# Shaping a minibinder for a bacterial DUF4279 domain

A tryptophan sits on a strand of this bacterial DUF4279 domain-containing protein, among other aromatic rings and charged side chains. Facing it is a 70-residue helical minibinder. Structures and binding outcomes here are all computer predictions, not measurements.

Target: MNTFRFKISLRFFGSSFDPSDLSTELGIKPTRMWKAGERRTTPKGRELEGIYDESYCTFNIERHGEENLSETLERALASFGQYKDIFHRICIEGGRIEFFIGWFSVGNSGDTLPYKLMSKLAELEIDLALDVYGSNETCVETGTEEVE

Starting binder: MRNGKSLKEIREDLIKYYKKLRKAGISKESAQYLLMEFLMNNFPDLSQKELKYFDGVMFNIVWSGKYDRR

Predicted complex (target, then binder):
């Protein structure tokens, strides 16, 4: 039984790609993006000192229906098969790609990621980054959590 | 420079601002956008590595549900 909630962000890092071109190619609107060599600016366009040394681009990967984590990842990976060469170029040029997975549970939780899923991740050169929600909270006595 | 604040203290500031945004009726998507604006305006000296780290922190704050009132 799956006892956690999750949210997935696909994240790209590297100096070799243009986030706008990547977004157009994937057909997904990014949540965050900036391009290597451009002036640092806030989301609203306020200029800051310096330039970005590396491009950064993120996309939310939406869960469909009642998909569990493995099913969501498998569907996303299936849709990305046509971009294998683009992903490979990003990685061989020093970049990195990851599914950043917010893993939200109150108590003990776990899941099995099938080996065929892991093989497909490796084929597309995508890492898993598990961000298990952690805080300075102590264990709660009756399901109440300490707020920071 | 981080205005004399630790990474933990900055995270606490983000949580406080998130809660204010939610009280004001701002959607989760808009809150995620505004949290980065807040971070960069208040801590303009954060490195690019630190910005990417806090982008993950903000993702957790927004989507965990832990900081929303019921």
């Amino acid at each position: 039984m799956n006892t956690f909630r999750f949210k997935i962000s696909l994240r790209f890092f590297g100096s070799s790609f243009d986030p706008s071109d990547l977004s157009t190619e994937l057909g997904i609107k990014p949540t965050r993006m900036w391009k290597a060599g451009e002036r640092r600016t806030t989301p609203k366009g306020r200029e800051l000192e310096g330039i970005y040394d590396e491009s950064y681009c993120t996309f939310n990967i939406e869960r469909h229906g009642e998909e569990n984590l493995s099913e969501t990842l498998e569907r996303a990976l299936a849709s990305f098969g046509q971009y294998k060469d683009i992903f490979h170029r990003i990685c061989i040029e020093g970049g990195r790609i990851e599914f950043f997975i917010g893993w939200f549970s109150v108590g003990n939780s776990g899941d099995t990621l099938p080996y065929k899923l892991m093989s497909k991740l490796a084929e597309l050169e995508i890492d898993l980054a598990l961000d298990v929600y952690g805080s300075n909270e102590t264990c709660v006595e009756t399901g109440t959590e300490e707020v920071e | 420079m981080r205005n004399g604040k630790s990474l933990k203290e900055i995270r606490e500031d983000l949580i406080k601002y998130y809660k204010k945004l939610r009280k004001a009726g701002i959607s989760k998507e808009s809150a995620q956008y505004l949290l980065m604006e807040f971070l960069m305006n208040n801590f303009p000296d954060l490195s690019q590595k630190e910005l990417k780290y806090f982008d993950g922190v903000m993702f957790n704050i927004v989507w965990s549900g832990k900081y929303d009132r019921r």

Each trial edits the parent sequence, the best design so far. Residues belong to the binder unless marked as the target's.

## K52I, G56K, R70Q

Problem: What comes of two edits in helix 3 and another at the tail?

Solution: The calculation favors the trio, which becomes the parent sequence. I52 gives up a salt bridge to target E54 but keeps the packing on target F13, W34 and Y56. Where glycine barely reached, K56 lies against target R11 and F100 and pairs with target E98, a plausible source of the gain. Position 70 stays clear of the target.

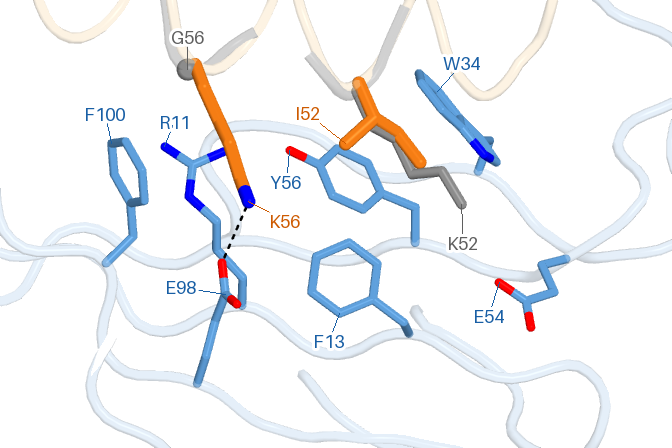
K52I and G56K near target W34, E98 and F100, with old side chains gray, new ones orange and target residues blue. Throughout, dashed lines are the polar contacts of just the one model drawn; the text follows the consensus of the predictions, so the two can differ.

## N41D, L46Q, N60L

Problem: How do edits in helix 2, the following loop and helix 3 combine?

Solution: The calculation is about indifferent, so the parent sequence stays. D41 turns a hydrogen bond with target R46 into a salt bridge, and Q46 keeps the backbone bond to target R40. L60 trades a hydrogen bond to target D131 for broader packing.

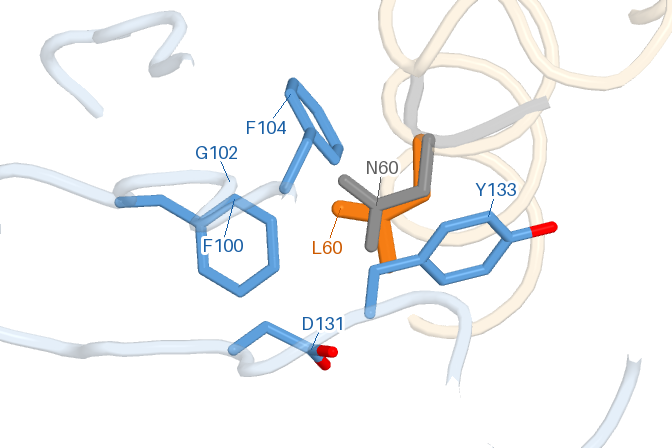
N60L beside target F100, F104, D131 and Y133.

## R11E, I52V, V57I, N60L

Problem: What if N60L accompanies other edits in helices 1 and 3?

Solution: This set is favored and carried forward. Asparagine 60 packed only on target F104, whereas leucine also covers target F100, D131 and Y133, a largely aromatic patch that should suit it. E11 still hydrogen-bonds to target Y133, V52 keeps its aromatic partners, and I57 makes no lasting contact. No edit can take sole credit.

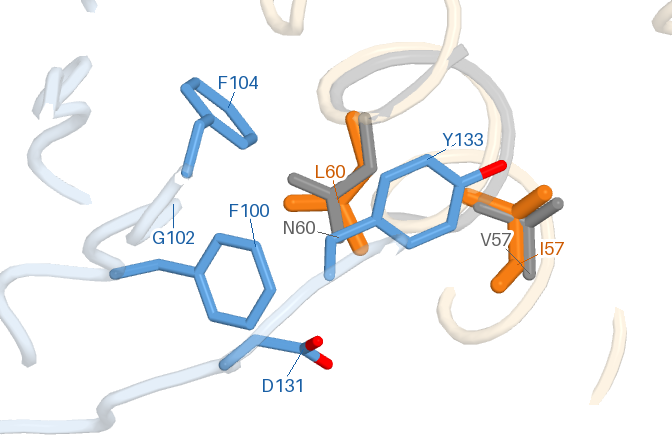
N60L and V57I, with target F100, F104 and Y133.

## E37D, S47A, K56R, F59Y

Problem: Are conservative swaps across helices 2 and 3 and their connecting loop interchangeable?

Solution: The calculation disfavors them. R56 loses lysine's salt bridge to target E98, and the shorter D37 keeps its hydrogen bonds but stops packing on target T42. Y59 replaces packing on target I8 with a bond to its backbone. Position 47 remains uninvolved.

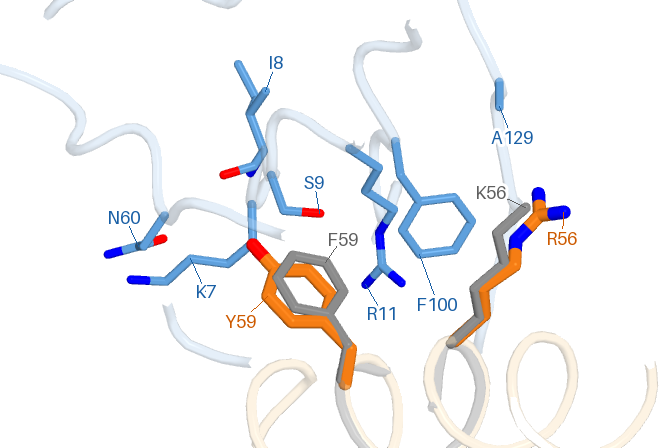
F59Y and K56R near target K7, I8 and F100.

## L46S, K56R, L60F

Problem: How does a loop serine fare with larger residues in helix 3?

Solution: The variant is disfavored. S46 preserves the backbone bond to target R40, but R56 again misses target E98. Despite its size, F60 loses target F100 and D131, suggesting that a rigid ring fits less well than leucine.

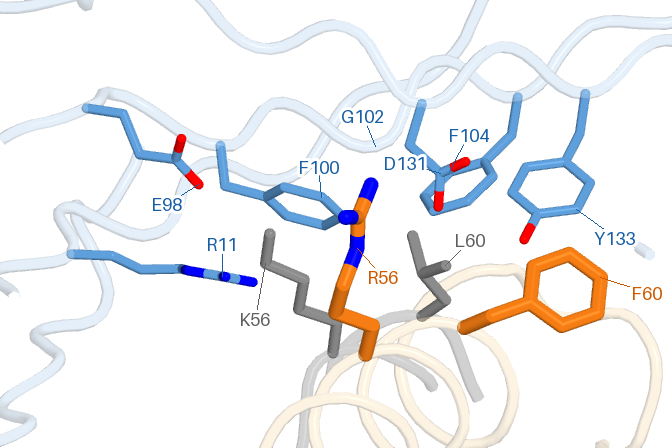
L60F and K56R near target E98, F100 and F104.

## M36W, L60W, K66N

Problem: What about tryptophans in helices 2 and 3, plus a tail asparagine?

Solution: The calculation prefers the parent sequence. W36 adds target W34 to methionine's contacts, but neighboring Y33 leaves target P43. W60, like phenylalanine, misses target F100 and D131. Position 66 had little contact to lose.

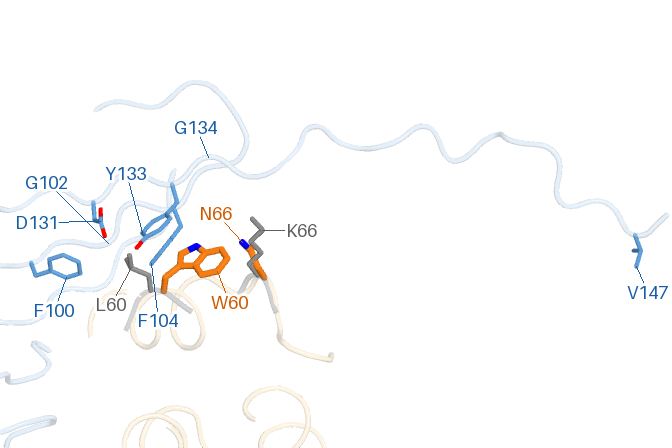
L60W and K66N, with target F104, Y133 and G134.

## E37H, P44N, L46I, K56L

Problem: What happens when two loop edits accompany replaced charges in helices 2 and 3?

Solution: The result is strongly disfavored. H37 loses glutamate's hydrogen bonds to target T42 and the K44 backbone. L56 packs like lysine but cannot form the salt bridge with target E98. These losses probably outweigh N44's new bond to target R46, while I46 keeps its backbone bond.

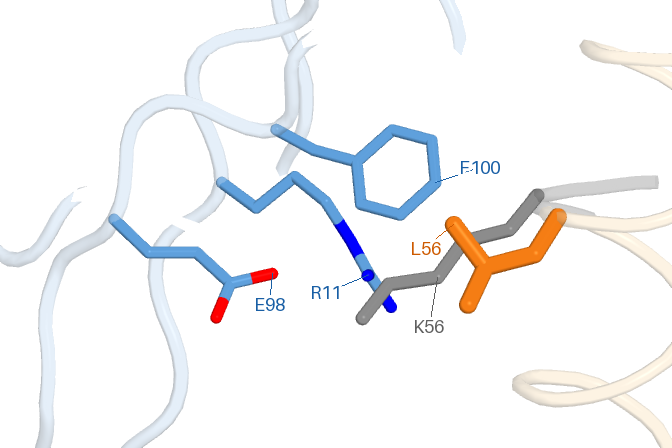
K56L beside target R11, E98 and F100.

## V52K, K56A, L60N, W63Y

Problem: How does helix 3 respond to four edits along one face?

Solution: The calculation disfavors the combination. K52 regains target E54 but leaves target W34, and A56 cannot pair with target E98. N60 exchanges packing on target F100 and D131 for hydrogen bonds. Y63 keeps tryptophan's contacts and adds a bond to target N60. The new polar contacts apparently fail to compensate.

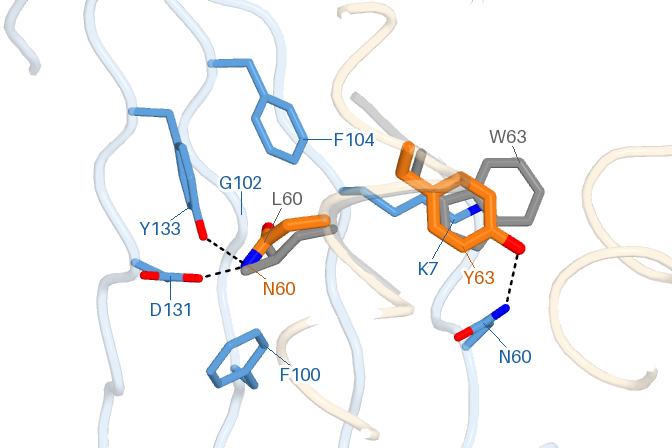
L60N and W63Y near target K7, N60, F104 and D131.

## E11K, Q48E, Y67D

Problem: What do new charges in helix 1, helix 3 and the tail do?

Solution: They are heavily disfavored, and no reliable binding pose emerges. In the parent sequence, E11 and Y67 hydrogen-bond to target Y133, while Q48 bonds to the backbone of target D53 and E54. Glutamate might be repelled by that acidic pair.

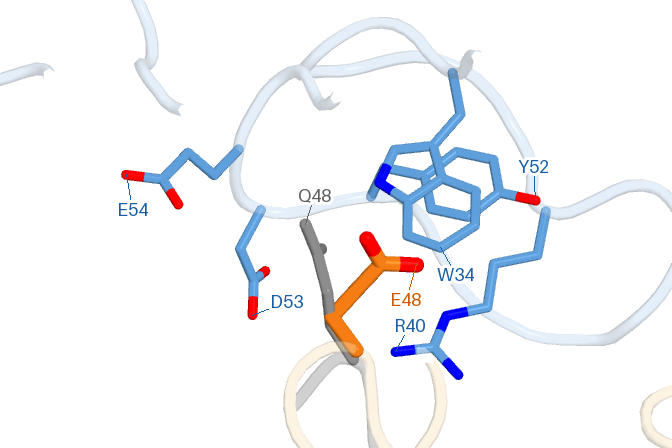
Q48E laid onto the parent sequence's pose, near target W34, D53 and E54.

## E37D, L51M, I61S

Problem: How does a shorter acid in helix 2 fare with two helix 3 edits?

Solution: This trial is disfavored. D37 again stops packing on target T42, so length may matter as well as charge. M51 rests on target W34 as leucine did, and S61 loses a marginal contact with target Y133.

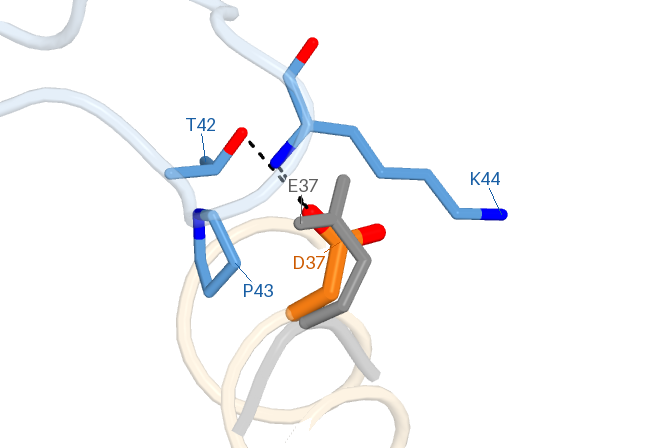
E37D beside target T42, P43 and K44.

## Y33F, V52I, Y67D

Problem: What if the helix 2 and tail tyrosines change while isoleucine returns to helix 3?

Solution: The calculation disfavors these edits. F33 still packs on target P43 and K44 but lacks the hydroxyl that bonded to the P43 backbone. D67 abandons target Y133. I52 matches valine's contacts, making the lost tyrosines likelier causes.

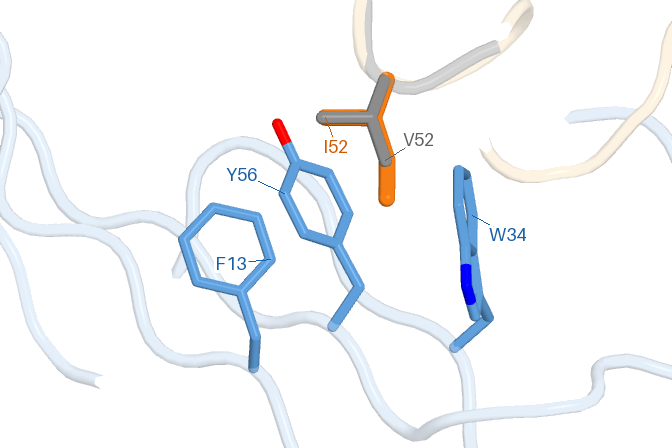
V52I against target F13, W34 and Y56.

## L34M, E37R, L60M, G65A

Problem: What follows from a charge reversal in helix 2 and three milder swaps?

Solution: The set is sharply disfavored. R37 loses glutamate's hydrogen bonds and brings positive charge near target K44, a likely penalty. In helix 3, M60 gains target G102 but loses target Y133. Positions 34 and 65 have little contact either way.

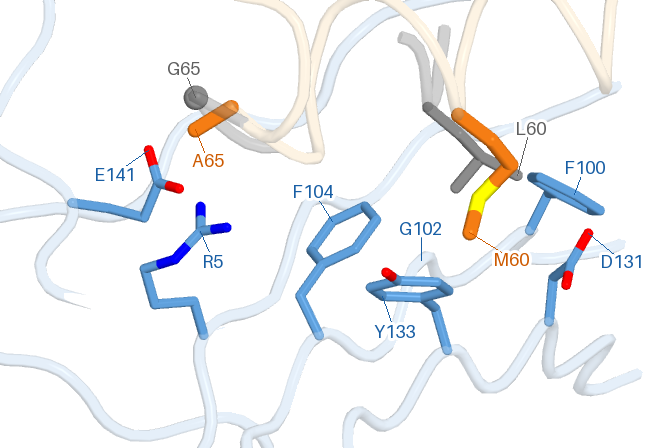
L60M and G65A, with target R5, F100, G102 and F104.

## Y33F, E37I, L60V, W63Y

Problem: How do paired edits in helix 2 and helix 3 fare?

Solution: The calculation comes down strongly against them. Neither F33 nor I37 can hydrogen-bond through its side chain to the target's T42–K44 loop. The smaller V60 retains only target F104, which Y63 now misses. Both regions appear to loosen.

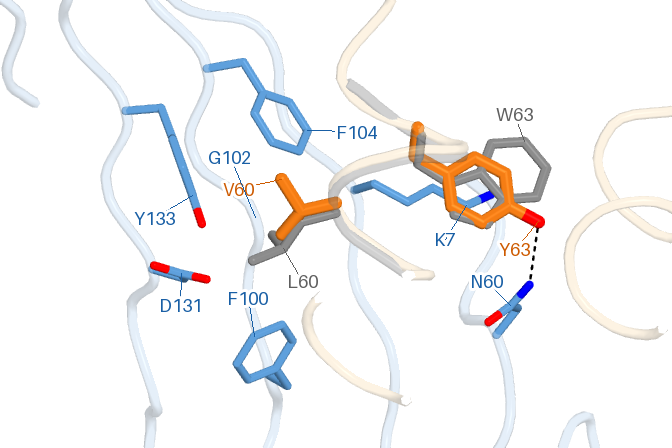
L60V and W63Y near target K7, N60 and F104.

## N41E, F59Y, W63L

Problem: What about an acid in helix 2 with two aromatic replacements in helix 3?

Solution: This variant is strongly disfavored. E41 gains a salt bridge to target R46, and Y59 bonds to target N60 and the I8 backbone. L63, however, loses tryptophan's packing on target F104 and its backbone bond to target R5, perhaps the greater cost.

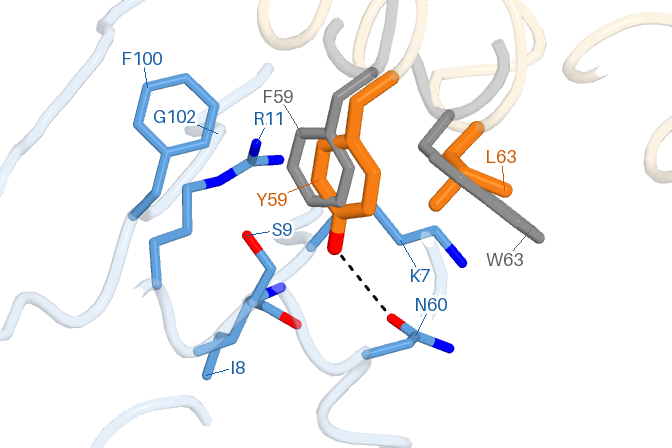
F59Y and W63L beside target K7, I8, S9 and N60.

## K8R, E11K, Q48E

Problem: What if E11K and Q48E are joined by an arginine in helix 1?

Solution: Again they are heavily disfavored, with no dependable pose. K8 only grazed target E148, so suspicion falls on the recurring pair, although their effects cannot be separated.

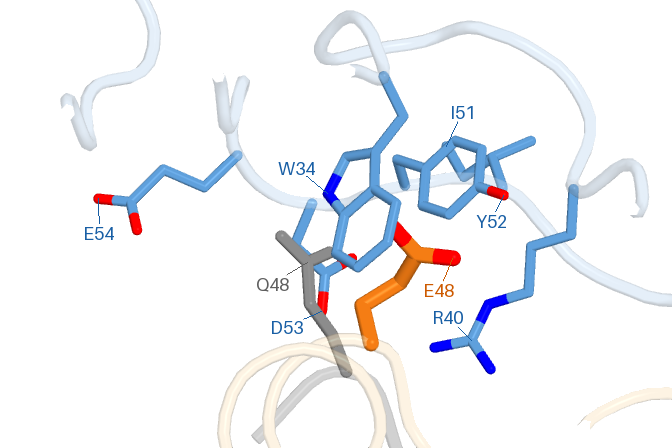
Q48E superimposed on the parent sequence's pose, near target Y52, D53 and E54.

## K8M, E11V, Q48K, I61L

Problem: How does lysine early in helix 3 fare with three nonpolar replacements?

Solution: The calculation disfavors it. K48 forms a salt bridge with target E54 but surrenders glutamine's backbone bonds and its packing on target W34 and Y52. Complementary charge seems insufficient here. V11 loses the bond to target Y133, and M8 and L61 make no lasting contact.

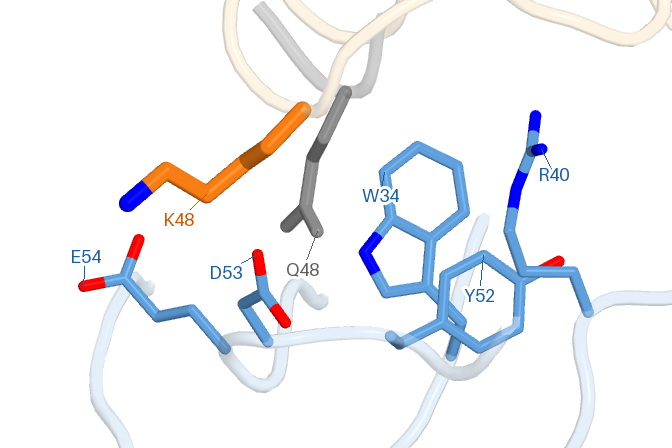
Q48K near target W34, Y52 and E54.

## E11K, P44F, K56F, G65D

Problem: What do two phenylalanines and two new charges across the binder do?

Solution: They are strongly disfavored, and the pose shifts. F56 keeps target F100 but loses target R11 and E98, while K11 leaves target Y133. In the loops, F44 only brushes the target and D65 reaches target T142. The movement makes blame hard to assign.

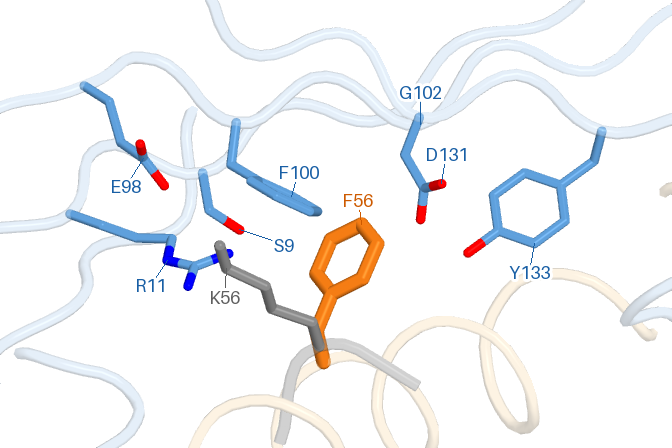
K56F near target R11, E98 and F100.

## M36T, D55Q, S64Y

Problem: What if helix 2 gains a threonine while helix 3 loses an acid and gains a ring?

Solution: The calculation disfavors this by a wide margin. Neutral Q55 forfeits aspartate's salt bridges to target R11 and R32 and its hydrogen bond to target Y56. T36 also loses target R32. Y64 keeps serine's contacts, so the losses around the arginines look more important.

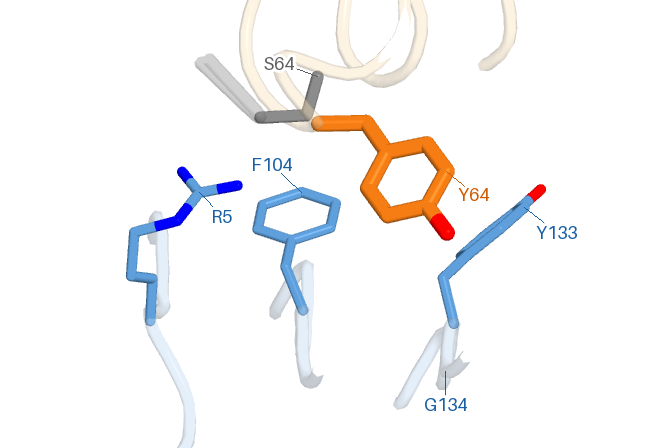
S64Y beside target R5, F104 and Y133.

## E37Y, Q48Y, W63V, S64F

Problem: How does redistributing aromatic rings across helices 2 and 3 work out?

Solution: It is strongly disfavored. Y37 and Y48 pack against the target but lose their predecessors' hydrogen bonds. V63 leaves target F104, F64 leaves target Y133, and both lose backbone bonds to target R5. New packing apparently cannot replace these polar contacts.

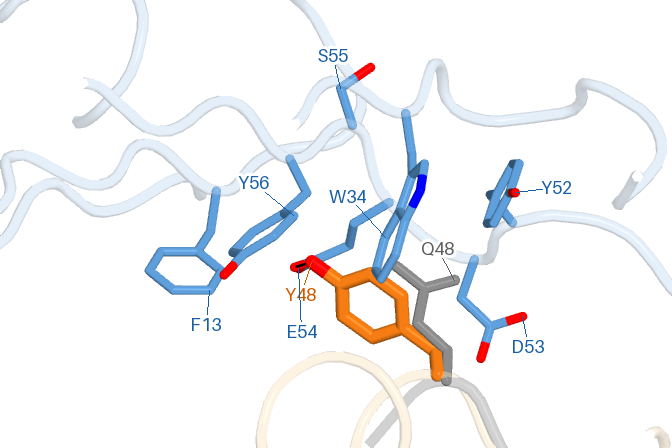
Q48Y near target W34, D53, E54 and Y56.

## What the target wants

The best predicted binder comes from the third trial and differs from the start by R11E, K52V, G56K, V57I, N60L and R70Q.

Final binder: MRNGKSLKEIEEDLIKYYKKLRKAGISKESAQYLLMEFLMNNFPDLSQKELVYFDKIMFLIVWSGKYDRQ

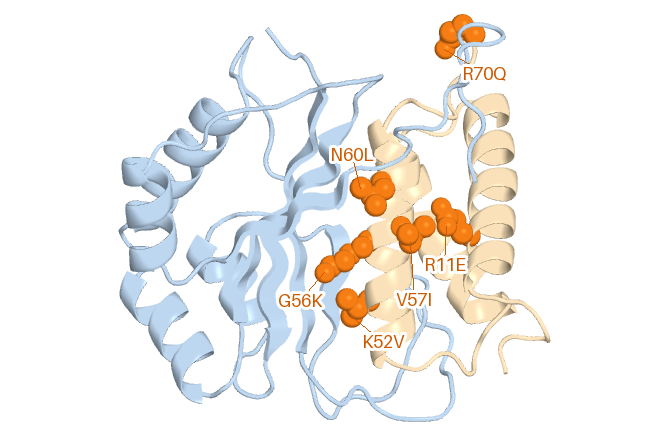
The final complex, with the target pale blue, the binder pale orange and changed side chains as orange spheres.

Since edits came in groups, individual preferences are inferences. The predictions favor a helix 3 that packs along the target's strands: valine or isoleucine at 52 by target W34, leucine at 60 across target F100 and F104, and the rings of F59 and W63 by target K7. Between them, D55 supplies an acid for target R11 and R32, and K56 a lysine for target E98.

They also favor well-placed hydrogen bonds: Y33 and E37 to the target's T42–K44 loop, Q48 to the backbone of target D53 and E54, and E11 and Y67 to target Y133. The predictions argue against replacing E37, D55 or K56, shrinking W63, putting a ring at 60, or combining E11K with Q48E.